# Designing a nanobody against a Pseudonocardiaceae polyketide cyclase/dehydrase/lipid transport protein

Target: MDEFLPKWDFNEVHRITIGAPREAVMRAAMEVTWSDVPLAQLLMKLTRNDMTTYRRILGDIKQLLGKDEQEIVFGGIGSPNGTPELDPPGSASFRAFAEPGCRKTVMNVRYEGGVLSTETRVKATDEKTRRDFRVYWLFIRYGSGFIRRAVLSAIRRRVRRDLRNHTRSEG

Starting nanobody: EVQLVESGGGLVQAGGSLRLSCAASGSIPFILIMGWYRQAPGKQRVVVASISIFGIAIYSNSVKGRFTISRDNAKNTVYLQMNSLKPEDTAVYYCWLPSVFFFDYWGQGTQVTVSS

Folding the sequences together gives this model.
Amino acid sequence: MDEFLPKWDFNEVHRITIGAPREAVMRAAMEVTWSDVPLAQLLMKLTRNDMTTYRRILGDIKQLLGKDEQEIVFGGIGSPNGTPELDPPGSASFRAFAEPGCRKTVMNVRYEGGVLSTETRVKATDEKTRRDFRVYWLFIRYGSGFIRRAVLSAIRRRVRRDLRNHTRSEG
Amino acid sequence: EVQLVESGGGLVQAGGSLRLSCAASGSIPFILIMGWYRQAPGKQRVVVASISIFGIAIYSNSVKGRFTISRDNAKNTVYLQMNSLKPEDTAVYYCWLPSVFFFDYWGQGTQVTVSS
């Protein structure tokens, strides 16, 4: 994660303990859906949204920067003038990108030592963009944190369900 | 992947009206906010209006009282009703969808031109 965005203006970190094999935890993280999140289900019902439109929470994110056995890193560059192209793609170009008026975002999911964690980092490329995002951040950060904790809880419940089904299945 | 499809742009006389639509389809992220930005020639995109999943709207000062944003949550569609249009409203209008993970999704834009 530091290879993509070592410095940031804003961050949040959330953790949950999951006693399970790494492969099962990381698989569940990629497979969890919004239907696995009870609060999201309630919100959709209250606002008359169609849940079948919402798919995998993390697995459908297209902005993948890197992946290994313990960590998945997503990220992108937000620009009012469209999505910038990195040439070549990769950590060095992402790290070096500094065109004004943009927002650089990375988010990971990492499993280590029985703990699944997620960190989000945001860095603005100029002062105006940082000020605008700071106002937005102050209004949404506790709601964002609540959602992220709910997603981690849903992953843990899914891991437990998946392991129970695995030991029971294979008729 | 989410796809944002804008419609409703065009050429209109000053004082006229247009209604923009933007429908989200495909692998739609969890949508708490949808909105509209616009980009005048030679300028950066700036926010025009946004609307929460609960229908709470926020407008830029330049469009308050003239523009109305609304959304249909069941269709994942956002609308921008633009009344009392001025030449200063001439811009490319972009549909905007921020994800809860702070990744922004943009439409391809629709041109609005207001003649005097």

The site has a hydrophobic core lined by target Trp34, Ile61, Phe74, Met107, Trp137 and Ile140, where the binder's CDR3 loop places Val100 and Phe101–Phe103. CDR1 and CDR2 meet the target helix bearing Leu43 and Thr47.

Structures and effects on binding are computed rather than measured, reflecting how a prediction judges each interface. Numbering is sequential along each chain. Every round starts from the baseline, the best design so far, and its swaps are dropped unless stated otherwise.

## CDR3 and its neighbouring loops

Problem 1. What does V100Y/F101W/Y105Q do in CDR3?

Solution. Predicted affinity is far lower. Binder Val100 and Phe101 originally nestle against target Trp34, but the variant cannot be placed reliably. Two larger neighbours may crowd this spot.

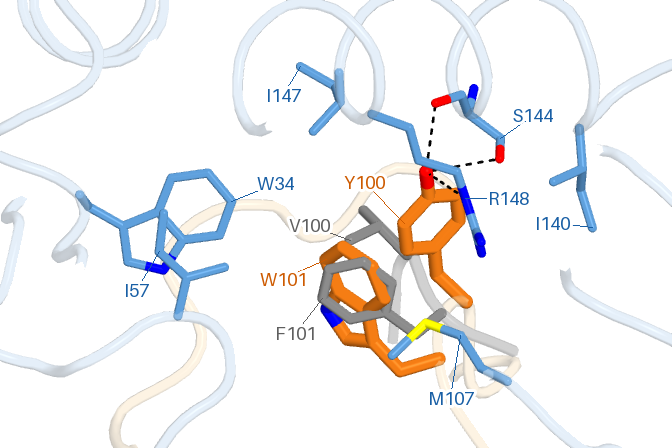
F101W/V100Y near target Trp34 and Arg148, with old side chains gray, new ones orange and target residues blue. The close-ups each come from a single predicted structure, whose polar contacts are dashed; some don't hold up in repeat predictions, and the text doesn't count them.

Problem 2. How does I53L/F102I/F103K, spanning CDR2 and CDR3, fare?

Solution. The modelled interface deteriorates sharply. The binder shifts: Ile102 moves to target Phe74, formerly covered by binder Phe103, and Lys103 finds no steady partner. A charge probably suits that hydrophobic patch poorly.

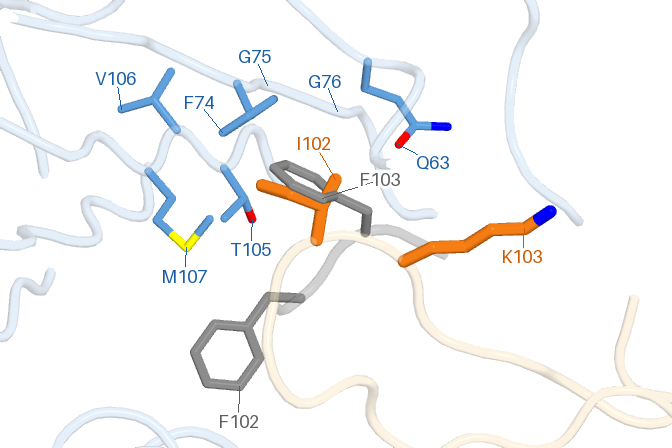
F102I/F103K beside target Gln63, Phe74 and Met107.

Problem 3. What about I53L/F102Y/F103R at the same positions?

Solution. It is predicted to bind much worse. The binder moves again, with Tyr102 leaving the pocket at target Trp137 and the new arginine only grazing target Gln63. Added polarity may disfavor burial.

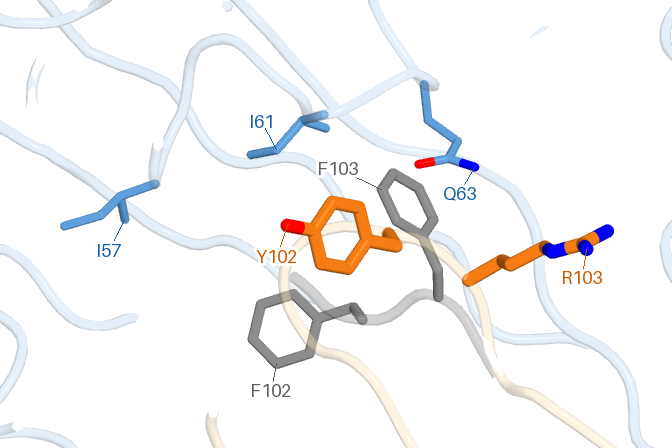
F102Y/F103R near target Ile61 and Gln63, with the old binder laid onto the new pose.

Problem 4. What follows from P29S/I53L in CDR1 and CDR2?

Solution. The pair is computed to be strongly unfavorable. Binder Leu53 still meets target Thr47 and position 29 stays peripheral, yet binder Phe101 loses target Trp34 and Leu58. The swaps' own contacts do not explain this.

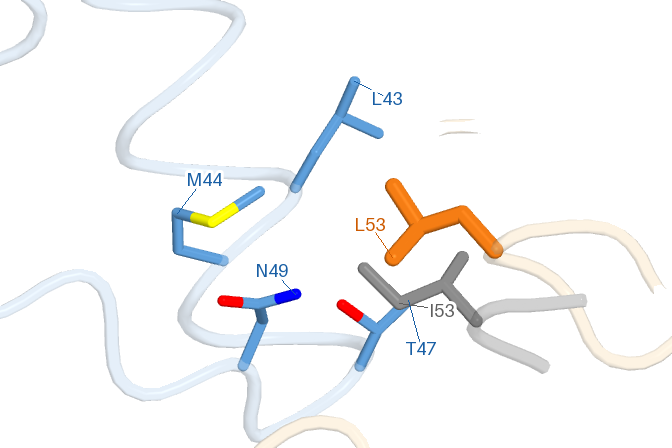
I53L beside target Leu43 and Thr47.

Problem 5. How does S27M/F102D/F103Y, in CDR1 and CDR3, compare?

Solution. Predicted affinity is lower. Binder Met27 gains target Arg55, but the nanobody shifts, Asp102 abandons the hydrophobic pocket and Tyr103 loses target Phe74. Burying a carboxylate is probably too costly.

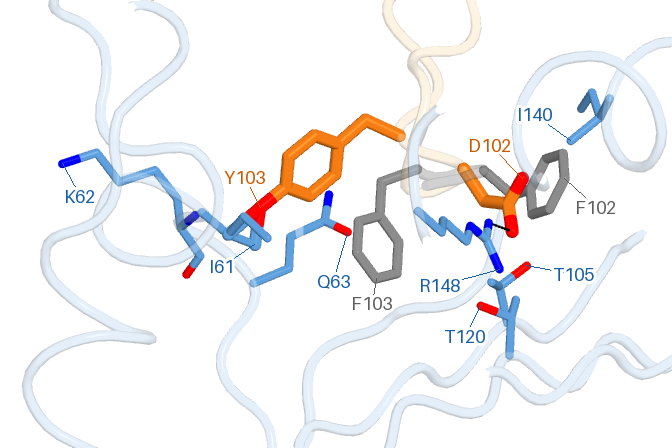
F102D/F103Y among target Ile61, Thr105 and Ile140.

## The face around target Tyr136 and the rim

Problem 6. What does S52L/P98A do in CDR2 and CDR3?

Solution. The modelled interface improves, and both swaps join the baseline. Neither old residue has a steady partner, and binder Leu52 merely brushes target Ile140. However, the nanobody resettles, bringing its Leu32 onto target Ile140 and its Ile33 onto target Tyr136. This added hydrophobic cover may explain the gain, and either swap could be responsible.

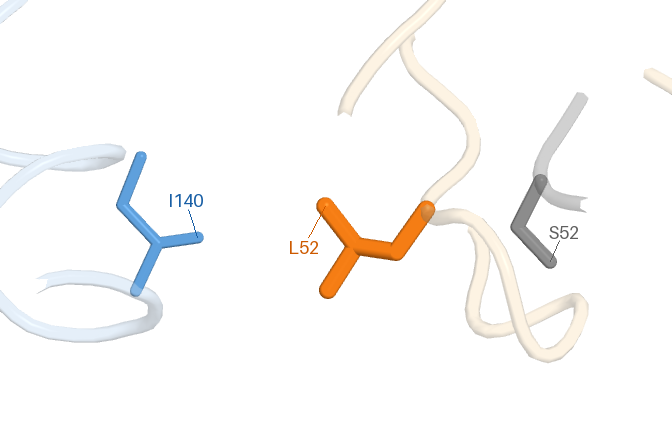
S52L beside target Ile140.

Problem 7. What comes of I31R/L52I/Y105L, one swap per CDR?

Solution. It is predicted to diminish binding greatly. Binder Arg31 gains a salt bridge to target Asp50, and Ile52 reaches target Phe139. But position 105 loses target Lys62, and binder Phe101 and Phe102 shed contacts. Rim gains apparently cannot repay a loosened core.

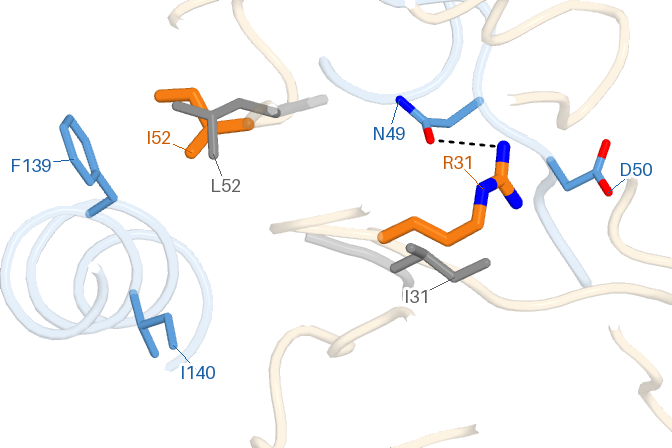
I31R/L52I with target Asp50 and Phe139.

Problem 8. How does I31L/S50K/I58L, in CDR1 and CDR2, fare?

Solution. Predicted affinity is about the same. Binder position 50 trades a hydrogen bond with target Tyr136 for a salt bridge with target Asp132, position 58 releases target Phe139, and position 31 stays idle. Gains and losses plausibly cancel.

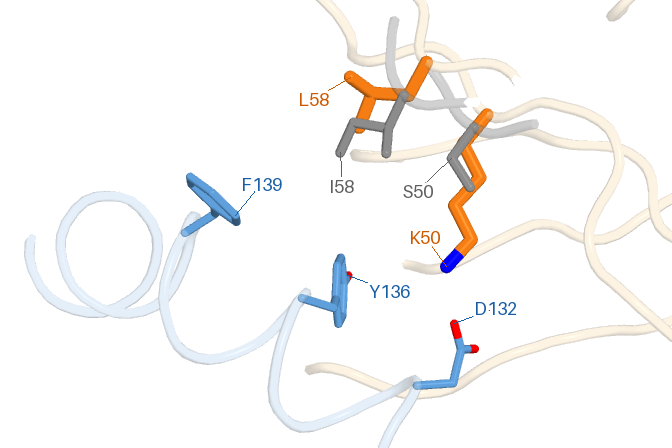
S50K/I58L with target Asp132, Tyr136 and Phe139.

## Around target Trp34 and Ile61

Problem 9. What does P29N/V100E do in CDR1 and CDR3?

Solution. The pair is computed to be roughly neutral. Binder Asn29 gains a hydrogen bond to target Trp34, while positions 100 and 101 lose that ring. Binder Glu100 keeps the bond to target Arg148, which uses its backbone rather than its side chain.

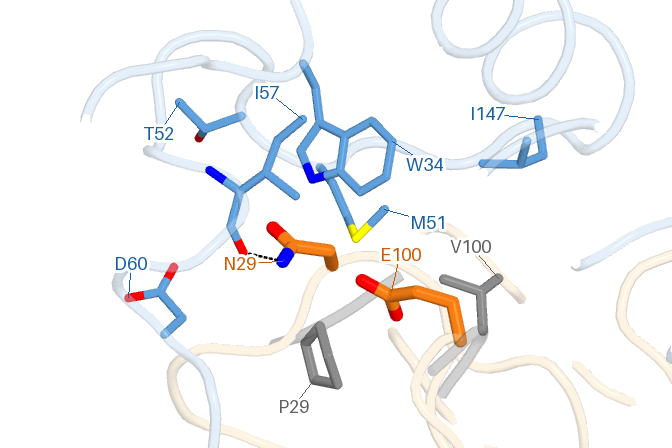
V100E/P29N near target Trp34 and Met51.

Problem 10. What if those loops take L32Y/I33Y/F101Y?

Solution. The design is predicted to bind far worse. Binder Tyr32 loses target Ile140, Tyr33 loses target Tyr136, and Tyr101 loses target Trp34 and Ile57. A hydroxyl may fit the core badly, though no swap is isolated.

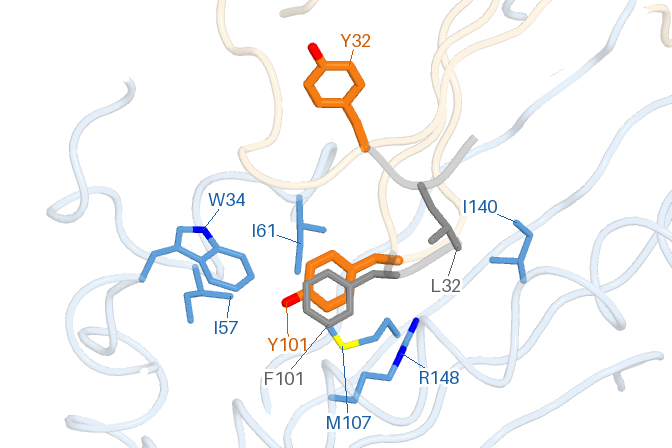
F101Y/L32Y with target Trp34, Ile61 and Ile140.

Problem 11. And with L32K/F103Y?

Solution. The modelled interface deteriorates severely. Binder Lys32 leaves target Ile140. Whereas binder Phe103 covers target Phe74, Gly75, Thr105 and Met107, Tyr103 retains only target Ile61, suggesting that this patch has no place for a hydroxyl.

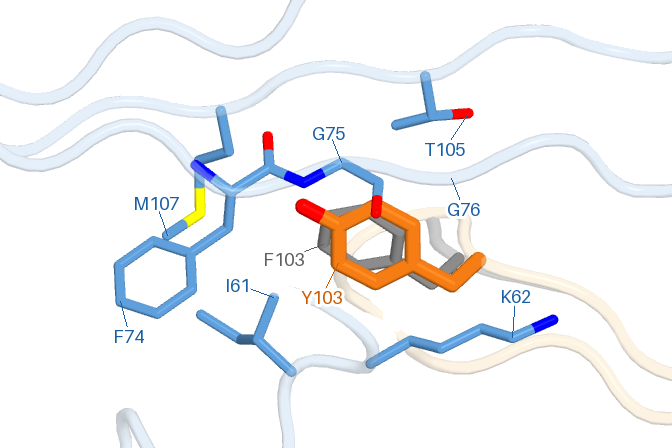
F103Y beside target Ile61, Phe74 and Met107.

Problem 12. How does L52M/F101V, in CDR2 and CDR3, compare?

Solution. It is computed to be unfavorable. Binder Met52 picks up target Phe139, but Val101 gives up target Trp34, Ile57 and Arg148. Valine seems too short to span the space that phenylalanine fills.

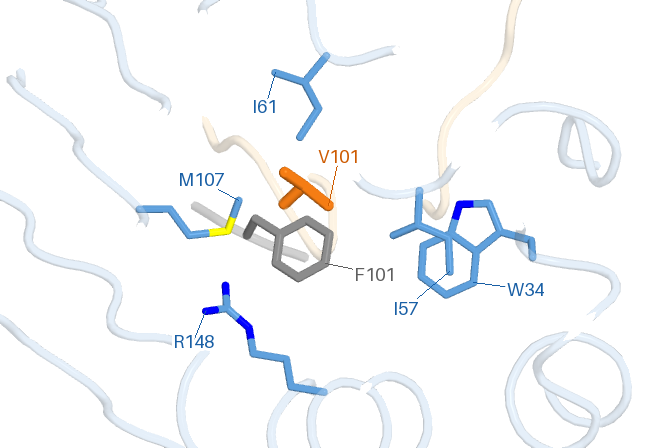
F101V among target Trp34, Ile57 and Met107.

Problem 13. What follows from P29F/F30I/S99D in CDR1 and CDR3?

Solution. It is predicted to boost binding and becomes the baseline. Binder Phe29 lies against target Asp60 and Ile61, where proline lacks steady contact. The smaller Ile30 still reaches target Trp34 and Met44, and position 99 remains unengaged. The new ring plausibly adds buried surface, but the swaps are only tested together.

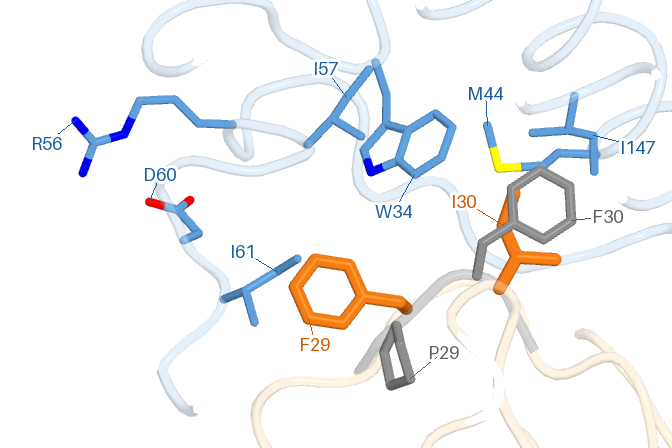
F30I/P29F with target Trp34, Met44, Asp60 and Ile61.

Problem 14. What does L32R/F54Y/V100K do across the CDRs?

Solution. Predicted affinity is much lower, and no dependable binding arrangement emerges. In the baseline, binder Leu32 skims target Ile140, Phe54 rests on target Leu43, and Val100 on target Trp34. More polar replacements may suit these nonpolar partners poorly.

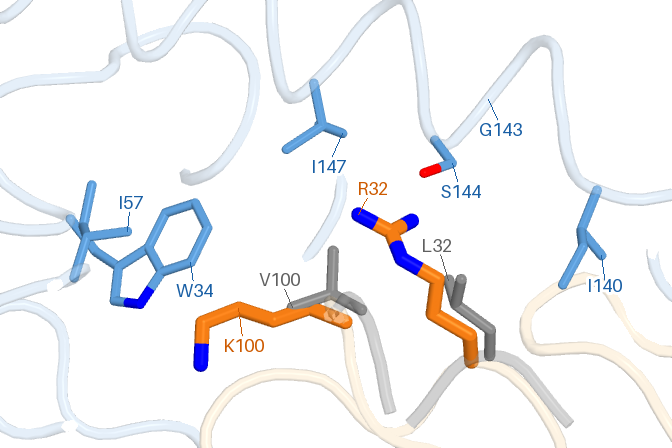
V100K/L32R near target Trp34, Ile140 and Ile147.

Problem 15. How does A98V/V100I fare within CDR3?

Solution. The design is predicted to bind better, so both swaps enter the baseline. Binder Val98 now grazes target Arg103, Ile100 preserves the contacts with target Trp34 and Arg148, and binder Phe102 gains that same Arg148. Slightly larger aliphatic groups may seat the loop more snugly.

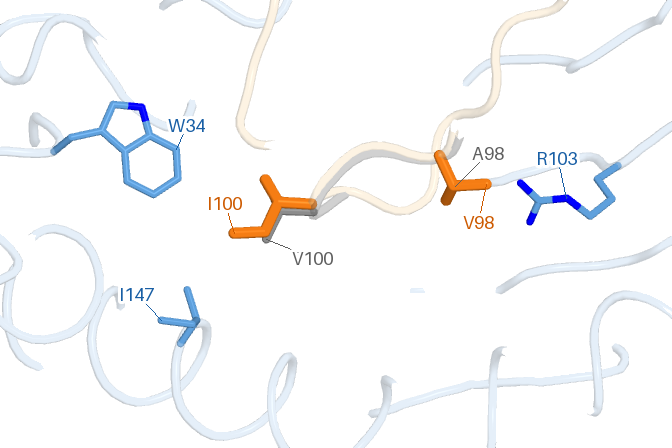
V100I/A98V with target Trp34, Arg103 and Ile147.

Problem 16. What comes of S27K/I100R/Y105F in CDR1 and CDR3?

Solution. The modelled interface deteriorates. Binder Arg100 keeps isoleucine's contacts, so the cause may lie elsewhere. Position 27 moves from target Lys62 to Arg55, binder Phe29 loses target Asp60 and Ile61, and Phe105, lacking a hydroxyl, forfeits the hydrogen bond to target Gln63.

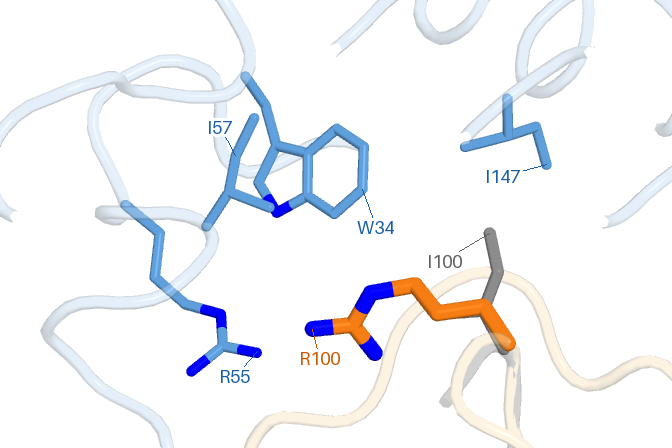
I100R near target Trp34 and Ile147.

Problem 17. What does L32P/F101L do in the same loops?

Solution. It is predicted to diminish binding. Binder Pro32 stays as peripheral as leucine, but Leu101 loses target Trp34 and Ile57. Hydrophobicity alone apparently cannot replace the flat ring.

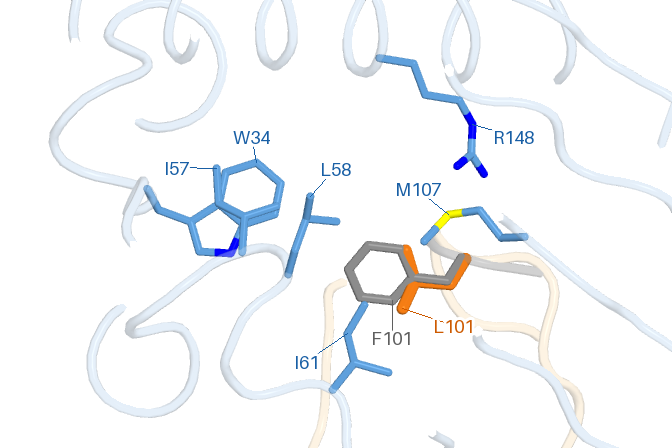
F101L among target Trp34, Ile57 and Ile61.

## The whole interface

The best design, from round 15, carries P29F/F30I/S52L/P98V/S99D/V100I and is predicted to bind far better than the start.

Final nanobody: EVQLVESGGGLVQAGGSLRLSCAASGSIFIILIMGWYRQAPGKQRVVVASILIFGIAIYSNSVKGRFTISRDNAKNTVYLQMNSLKPEDTAVYYCWLVDIFFFDYWGQGTQVTVSS

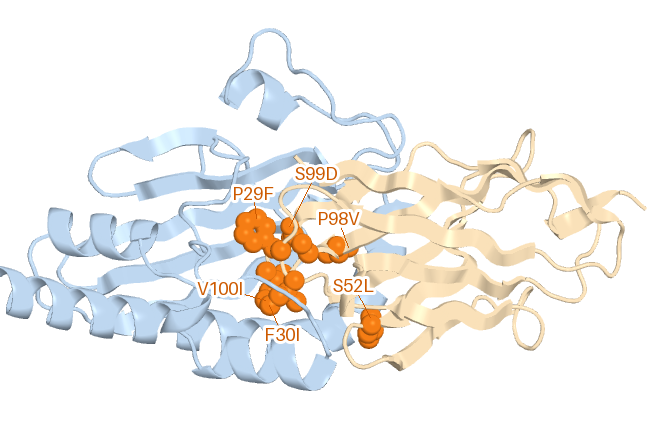
The final complex, with the target pale blue, the binder pale orange and side chains that differ from the start as orange spheres.

The predictions favor three CDR3 phenylalanines: Phe101 against target Trp34 and Ile57, Phe102 by target Trp137 and Ile140, and Phe103 over target Phe74. Every round replacing any of them fares worse, even with tyrosine, though always alongside other swaps.

Around that core, they favor a combination of an aromatic at binder position 29 and aliphatic side chains at 30, 52, 98 and 100. The preferred model also keeps binder Ile53 and Phe54 on target Leu43 and Thr47, binder Asp104 paired with target Arg103, and binder Tyr105 bonded to target Gln63. The predictions argue against adding charge or hydroxyls to the phenylalanine trio, shrinking its members, or trading their contacts for a salt bridge at the rim.